# Mutating a minibinder against an Actinomadura madurae acetyltransferase

Target, an acetyltransferase (GNAT) family protein: MSPASPHFCFVADADGGPVGFVTGMVGPIGLFENRAGRIEDLFVLPAHRRRGLATELVDAAVAELGRRGVVVYNVEVPHDWRAGLAFWRRRRHWKQDAVVFSRYD

Starting binder: MKRLVGITEDGTKIYEVPVKKESLERMRTAPDVKAAARYLLENAPEEFLGFSPEQALRLVRLFLEYKEERRRGSGEEEEEEEEED

Folding the sequences together gives this model.
Amino acid sequence: MSPASPHFCFVADADGGPVGFVTGMVGPIGLFENRAGRIEDLFVLPAHRRRGLATELVDAAVAELGRRGVVVYNVEVPHDWRAGLAFWRRRRHWKQDAVVFSRYD
Amino acid sequence: MKRLVGITEDGTKIYEVPVKKESLERMRTAPDVKAAARYLLENAPEEFLGFSPEQALRLVRLFLEYKEERRRGSGEEEEEEEEED
Repeated sequence: MSPASPHFCFVADADGGPVGFVTGMVGPIGLFENRAGRIEDLFVLPAHRRRGLATELVDAAVAELGRRGVVVYNVEVPHDWRAGLAFWRRRRHWKQDAVVFSRYD
Repeated sequence: MKRLVGITEDGTKIYEVPVKKESLERMRTAPDVKAAARYLLENAPEEFLGFSPEQALRLVRLFLEYKEERRRGSGEEEEEEEEED
């Protein structure tokens, strides 16, 4: 039995310190129990973009999720986040699988 | 302790960092992110092992810029954000 919701954080470090990060987790998700992985946060400072750092951070997250034995990898992208949608739509192994509807009270 | 897991072609290092989910959530929900970060540095220093105090503060500032850009929406193609409620 895995520990409850273990997560990970990877940081990209250039001269002078951290310039980007990714977080994610393995979690109990319906039929997949603790075999589903999710990328939760991804950010690179504007001055450090266009160097492939977001791709490298995602690669680290995917490798970690794979090491943990997940069978599905998820990311949820806000529907009005144009740059995020563009980034994920360009990735060969990632497909839009579902639409999330939320209610906030 | 942070752990080196990769180096990019231009020499940028990728580290795994032992920050806990609860600490990230505190930062995400705090009205004063700098105060939350100071609290974490004082009360959970093991999550920042391998960072100098200056680098730990820079990681906090990085998170602040993330929250700000998320609030305004991102225009850059290599930036993505997700949250779970």

All structures and effects on binding here are computed predictions, not measurements.

## The acidic tail and third helix

Trial 1. True or false: does the binder mutation Glu84→Asp strengthen binding?

Prediction: False; binding is essentially unchanged. This tail glutamate has no steady partner, and the shorter aspartate only grazes target Arg90. The starting design remains the running best.

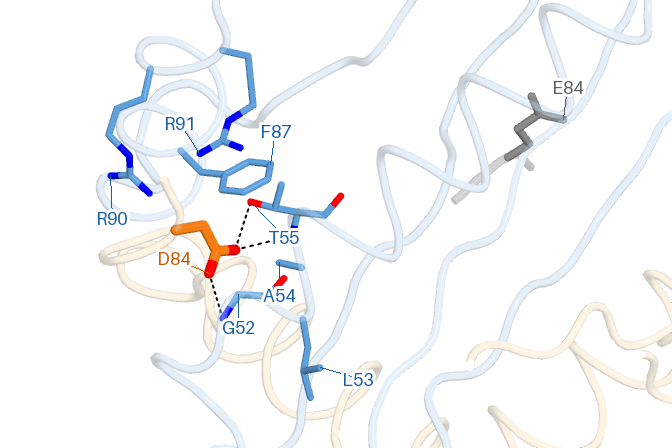
Glu84→Asp near target Phe87 and Arg90, with the old side chain gray, the new one orange and target residues blue. Here and below, any dashes link polar atoms that lie close in one sampled model; the discussion ignores those that don't recur across predictions.

Trial 2. What impact does Arg58→Lys have on binding strength?

Prediction: Little or none, so arginine stays. Both positive side chains reach from the third helix to hydrogen-bond with the backbone of target Gly16. The pose shifts, and lysine rests against target Pro18 instead of Gly17.

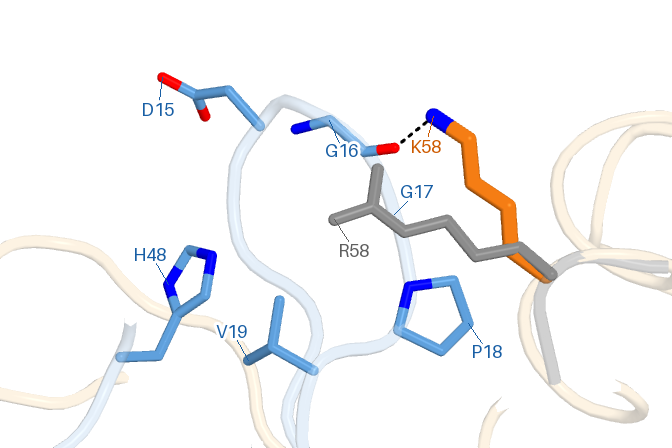
Arg58→Lys beside target Gly16, Gly17 and Pro18.

Trial 3. What's the verdict on Val17→Ala, Tyr66→Gln, Glu76→Gln and Glu80→Asp together?

Prediction: Unfavorable, with weaker binding, so none is kept. Ala17 holds its backbone hydrogen bond to target Cys9 but loses valine's contact with target Val11. Gln66 still hydrogen-bonds to target Asp41 but gives up target Phe21. In the tail, Gln76 makes only slight contact and Asp80 meets target Arg50. Reduced nonpolar packing may explain the decline, but no mutation can be singled out.

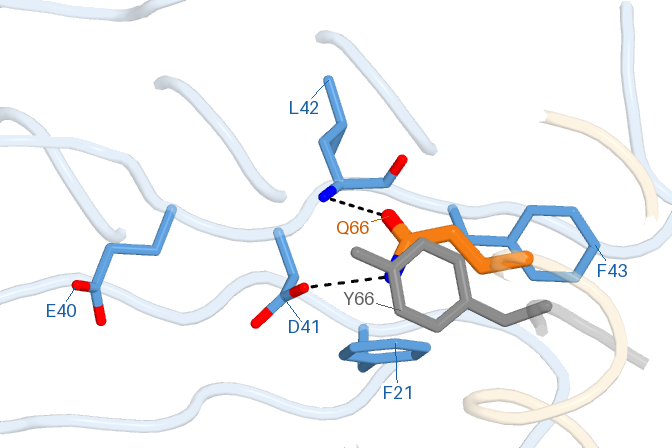
Tyr66→Gln among target Phe21, Asp41, Leu42 and Phe43.

Trial 4. Is Glu77→Gln affinity-enhancing, affinity-reducing or neutral?

Prediction: Neutral, and not adopted. Removing this tail charge costs only a faint contact with target Ala83.

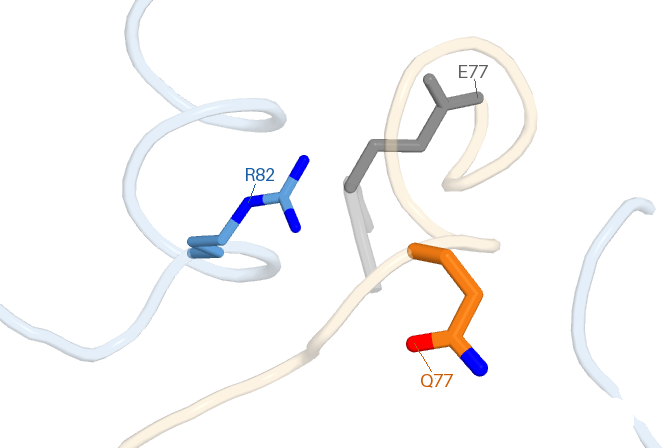
Glu77→Gln near target Arg82.

Trial 5. Is it true that Glu81→Lys strengthens binding?

Prediction: No; binding hardly changes, and the starting design stands. The glutamate has no steady contact, while lysine lies against target Arg49. Repulsion between their positive charges may offset the added contact.

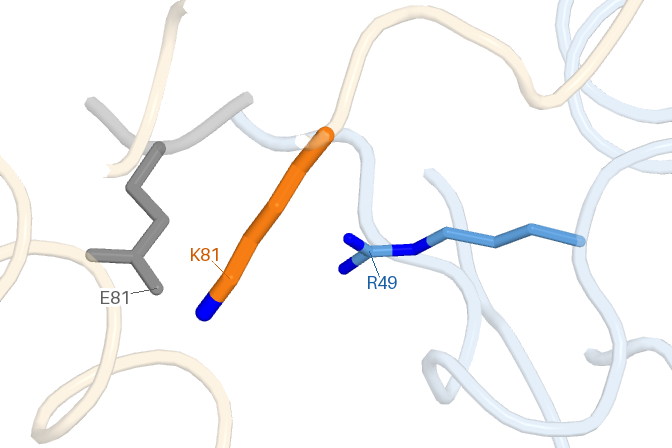
Glu81→Lys beside target Arg49.

## The strands and their connecting loop

Trial 6. How does Asp10→Tyr affect binding strength?

Prediction: Binding strength increases, and this becomes the running best. In the loop between the binder's strands, aspartate only brushes target Arg51, whereas tyrosine settles against it. An aromatic ring suits arginine's flat, charged group, which plausibly explains the gain. Binder Glu82 also picks up a backbone hydrogen bond to target Arg90.

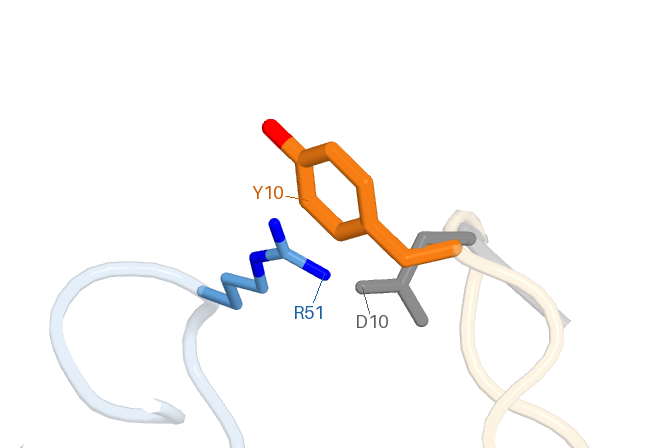
Asp10→Tyr beside target Arg51.

Trial 7. What's the binding verdict on Ile14→Leu?

Prediction: Indifferent, so isoleucine stays. From the second strand, it contacts target Phe10, Ala12 and Leu57. Leucine keeps Ala12 and trades the others for target Glu56, suggesting some latitude in hydrophobic shape here.

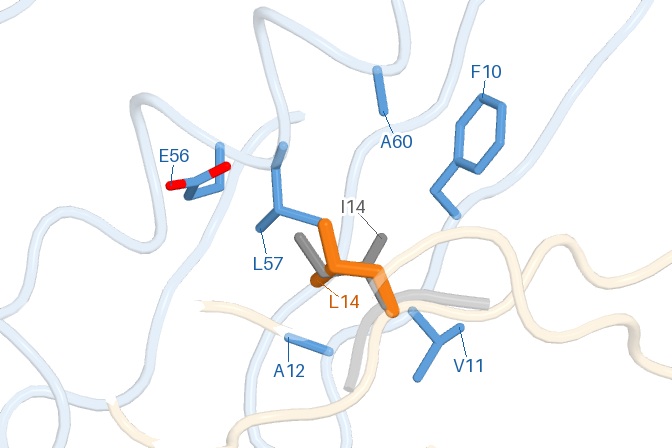
Ile14→Leu among target Phe10, Ala12, Glu56 and Leu57.

Trial 8. Does Glu16→Val enhance affinity, reduce it or leave it alone?

Prediction: It reduces affinity and is dropped. Both residues lie against target Phe10, and valine removes a like-charge pairing with target Glu64, so the local contacts do not explain the result. Farther away, binder Leu24 loses target His7, and binder Arg28 loses target Thr23 and Glu40, though these losses need not be the cause.

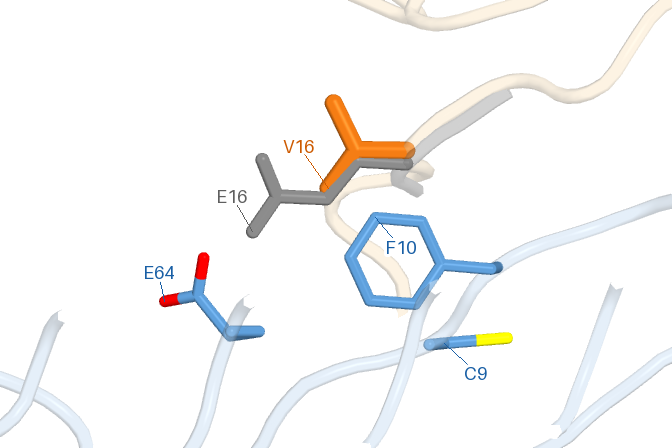
Glu16→Val near target Cys9, Phe10 and Glu64.

## The third helix and the loop beyond it

Trial 9. True or false: does Glu65→Ile strengthen binding?

Prediction: False; binding is about the same, and glutamate stays. Either side chain leans on target Phe43, so glutamate's carbon stem may already supply the useful nonpolar surface.

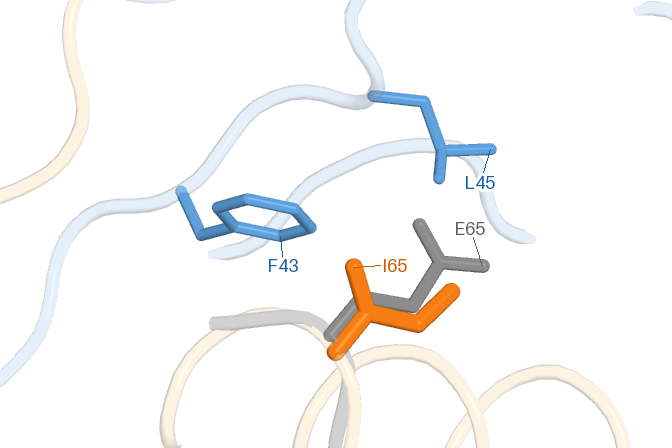
Glu65→Ile beside target Phe43 and Leu45.

Trial 10. What does Ser74→Glu do to binding strength?

Prediction: Strength is essentially unaffected, so serine stays. Serine skims target Asp80 and Trp81, while glutamate makes a backbone hydrogen bond to Trp81. Binder Lys2 also gains a salt bridge with target Asp13, but binder Glu82 loses its bond to target Arg90.

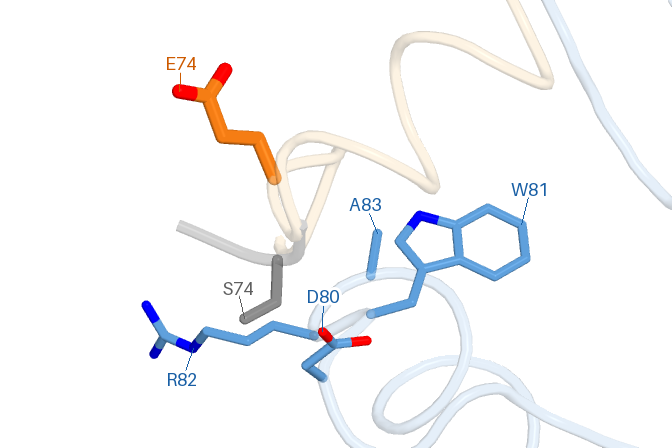
Ser74→Glu near target Asp80 and Trp81.

Trial 11. What's the verdict on Asp85→Val?

Prediction: No real change in binding, and the mutation is left behind. Whether charged or hydrophobic, the binder's terminal residue finds no lasting partner on the target.

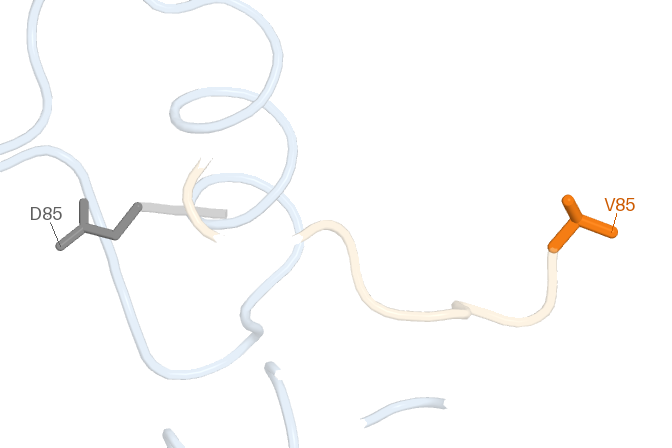
Asp85→Val, with no target residue close enough to draw.

Trial 12. Is Phe63→Val affinity-enhancing, affinity-reducing or neutral?

Prediction: Neutral, so phenylalanine stays. The smaller valine still reaches target Phe21, suggesting that a ring is optional. Binder Leu24 and Arg28 lose the same contacts as in trial 8, this time without a net penalty, while binder Lys21 gains a salt bridge with target Glu40.

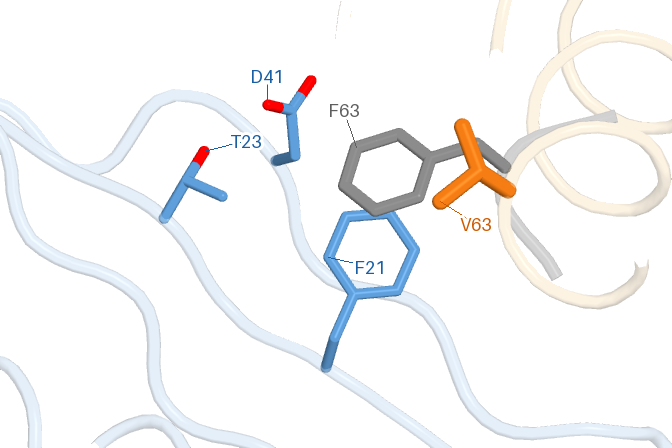
Phe63→Val near target Phe21, Thr23 and Asp41.

Trial 13. Is it true that Ser74→Gly strengthens binding?

Prediction: No; binding is much the same, and the running best stands. Like serine, glycine only grazes the target loop around Asp80 and Trp81, so the hydroxyl appears to contribute little.

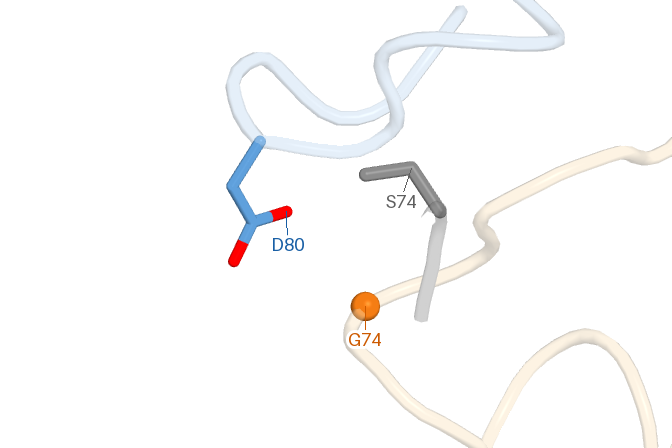
Ser74→Gly near target Asp80.

## Polar contacts from the helices

Trial 14. What is the impact of combining Val5→Gln, Lys21→His, Arg28→Asn and Asp85→Met?

Prediction: Binding strength decreases, and the set is discarded. Gln5 and His21 preserve contact with target Phe10 and His7 respectively, and position 85 remains free. On the first helix, Asn28 loses arginine's hydrogen bond to target Thr23 and salt bridges with target Glu40 and Asp41. That is the likeliest cause, although this trial does not isolate it.

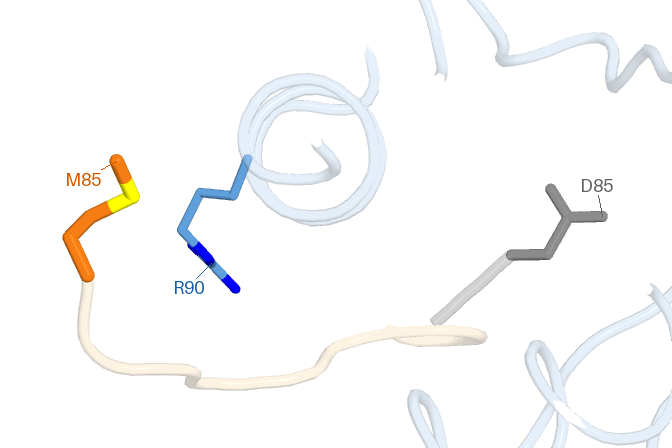
Asp85→Met near target Arg90.

Trial 15. What's the binding verdict on Arg28→Leu?

Prediction: Unfavorable, with weaker binding, so arginine stays. Leucine has neither the charge to pair with target Glu40 and Asp41 nor a side-chain donor for target Thr23, and makes no steady contact. Binder Lys21 takes up Glu40, evidently without making up the loss. This single mutation supports the idea that the acidic patch suits a long, positive side chain.

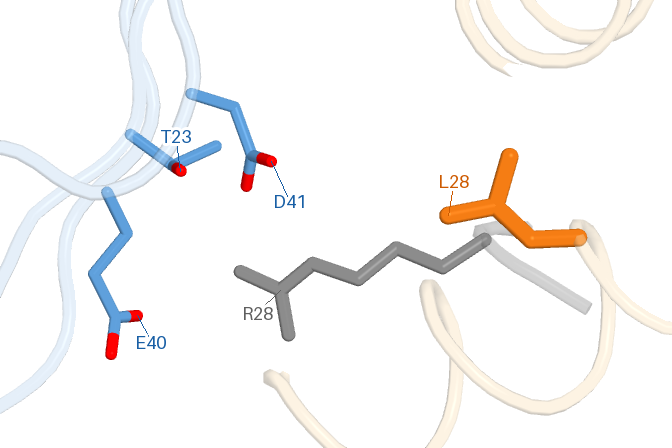
Arg28→Leu near target Thr23, Glu40 and Asp41.

Trial 16. Does Gln55→Arg count as affinity-enhancing, affinity-reducing or neutral?

Prediction: Affinity-reducing, and not kept. Glutamine, on the third helix, hydrogen-bonds to the backbone of target Gly16 and rests on target Pro18. Arginine keeps Pro18 but exchanges the hydrogen bond for a salt bridge with target Asp13. The shorter, neutral amide may fit this target loop better.

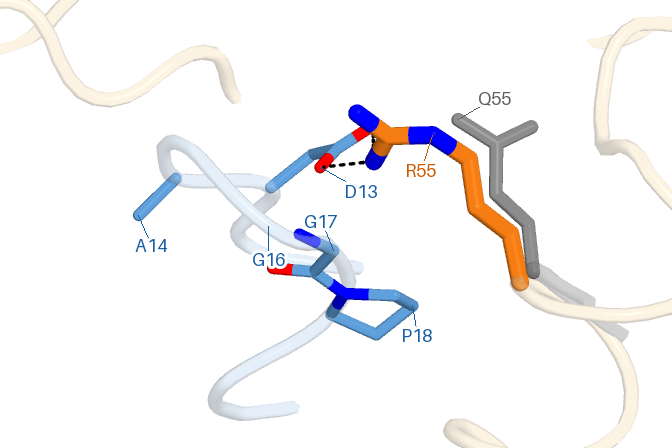
Gln55→Arg near target Asp13, Gly16 and Pro18.

## The third helix's nonpolar face and the tail

Trial 17. True or false: do Tyr66→Leu, Glu78→Ala, Glu81→Ala and Glu82→Val together strengthen binding?

Prediction: True, binding improves, and all four join Tyr10 in the running best. Leu66 stays against target Asp41 and Phe43 but loses tyrosine's hydrogen bond to Asp41 and its contact with target Phe21. Position 78 remains free, while Ala81 and Val82 give up hydrogen bonds to target Arg50 and Arg90 for glancing contacts.

These contacts do not explain the gain. Leucine's preference for helices or reduced charge crowding in the tail might contribute, but no mutation is tested alone. Losing Phe21 is tolerated here, so that loss alone is a doubtful explanation for trial 3.

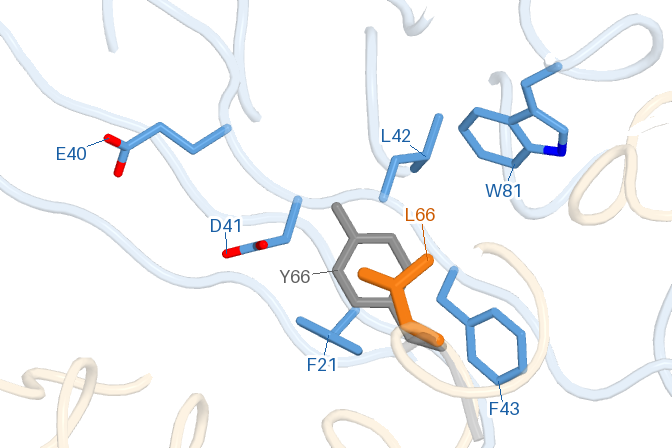
Tyr66→Leu among target Phe21, Asp41 and Phe43.

Trial 18. How does Glu77→Gly affect binding strength?

Prediction: It has no real effect, and glutamate stays. Neither residue engages the target steadily. As with glutamine earlier, this tail position seems indifferent to losing its charge.

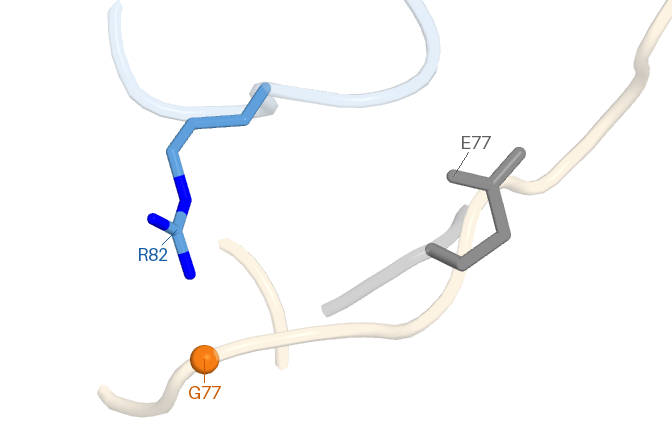
Glu77→Gly near target Arg82.

Trial 19. What's the verdict on Leu62→Val?

Prediction: Strongly unfavorable, with much weaker binding, so leucine stays. It nestles among target Pro18, Val19, Gly20, Phe21, Phe43 and Leu45. Valine keeps most of these neighbors but no longer reaches Pro18, which also parts from binder Gln55 and meets binder Phe51. The large penalty may reflect a looser fit in this nonpolar hollow, together with valine's branching near the backbone, which suits helices poorly.

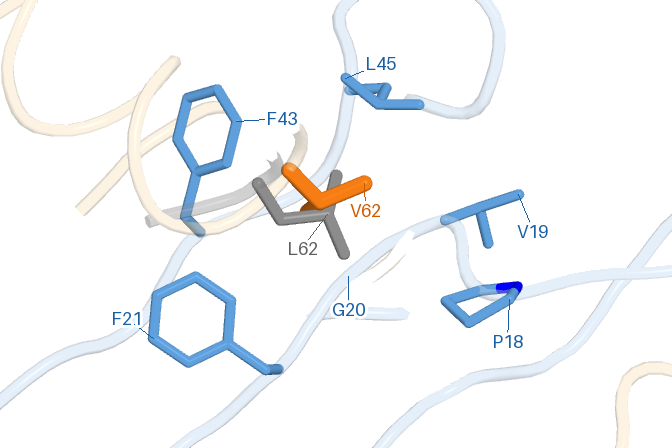
Leu62→Val among target Pro18, Phe21, Phe43 and Leu45.

## The whole interface

The best design overall comes from trial 17. It carries Asp10→Tyr, Tyr66→Leu, Glu78→Ala, Glu81→Ala and Glu82→Val, has a confidently modelled interface, and is predicted to bind better than the starting design.

Final binder: MKRLVGITEYGTKIYEVPVKKESLERMRTAPDVKAAARYLLENAPEEFLGFSPEQALRLVRLFLELKEERRRGSGEEAEEAVEED

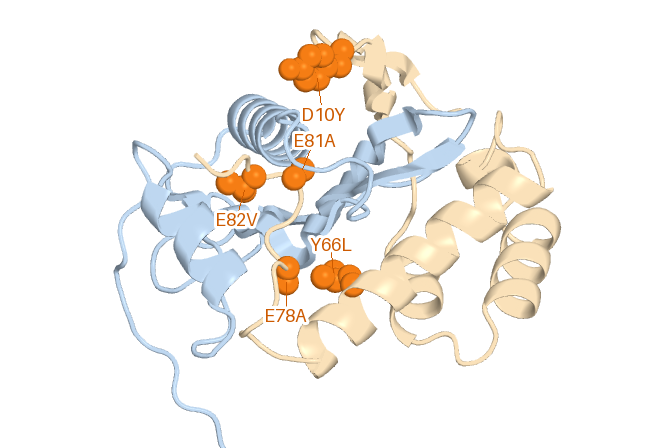
The final complex, with the target pale blue, the binder pale orange and side chains that differ from the start as orange spheres.

The predictions favor a binder that pairs with the target's strand, with binder Lys13, Tyr15 and Val17 making backbone hydrogen bonds to target Asp13, Val11 and Cys9. Alongside, hydrophobic binder residues at 5 and 14 cover target Phe10, and tyrosine is preferred to aspartate at binder position 10, against target Arg51.

On the binder's helices, they favor leucine at 62 to fill the nonpolar hollow, arginine at 28 to meet target Glu40 and Asp41, and glutamine at 55 for the backbone of target Gly16. Positions 63 and 65 accept the nonpolar replacements tried. Leucine at 66 and a less acidic tail are supported only as a package, and single tail mutations make little difference.

The changes to avoid, by these predictions, are shortening binder Leu62 to valine above all, followed by replacing Arg28 with a shorter uncharged residue, putting arginine at 55, or swapping Glu16 for valine.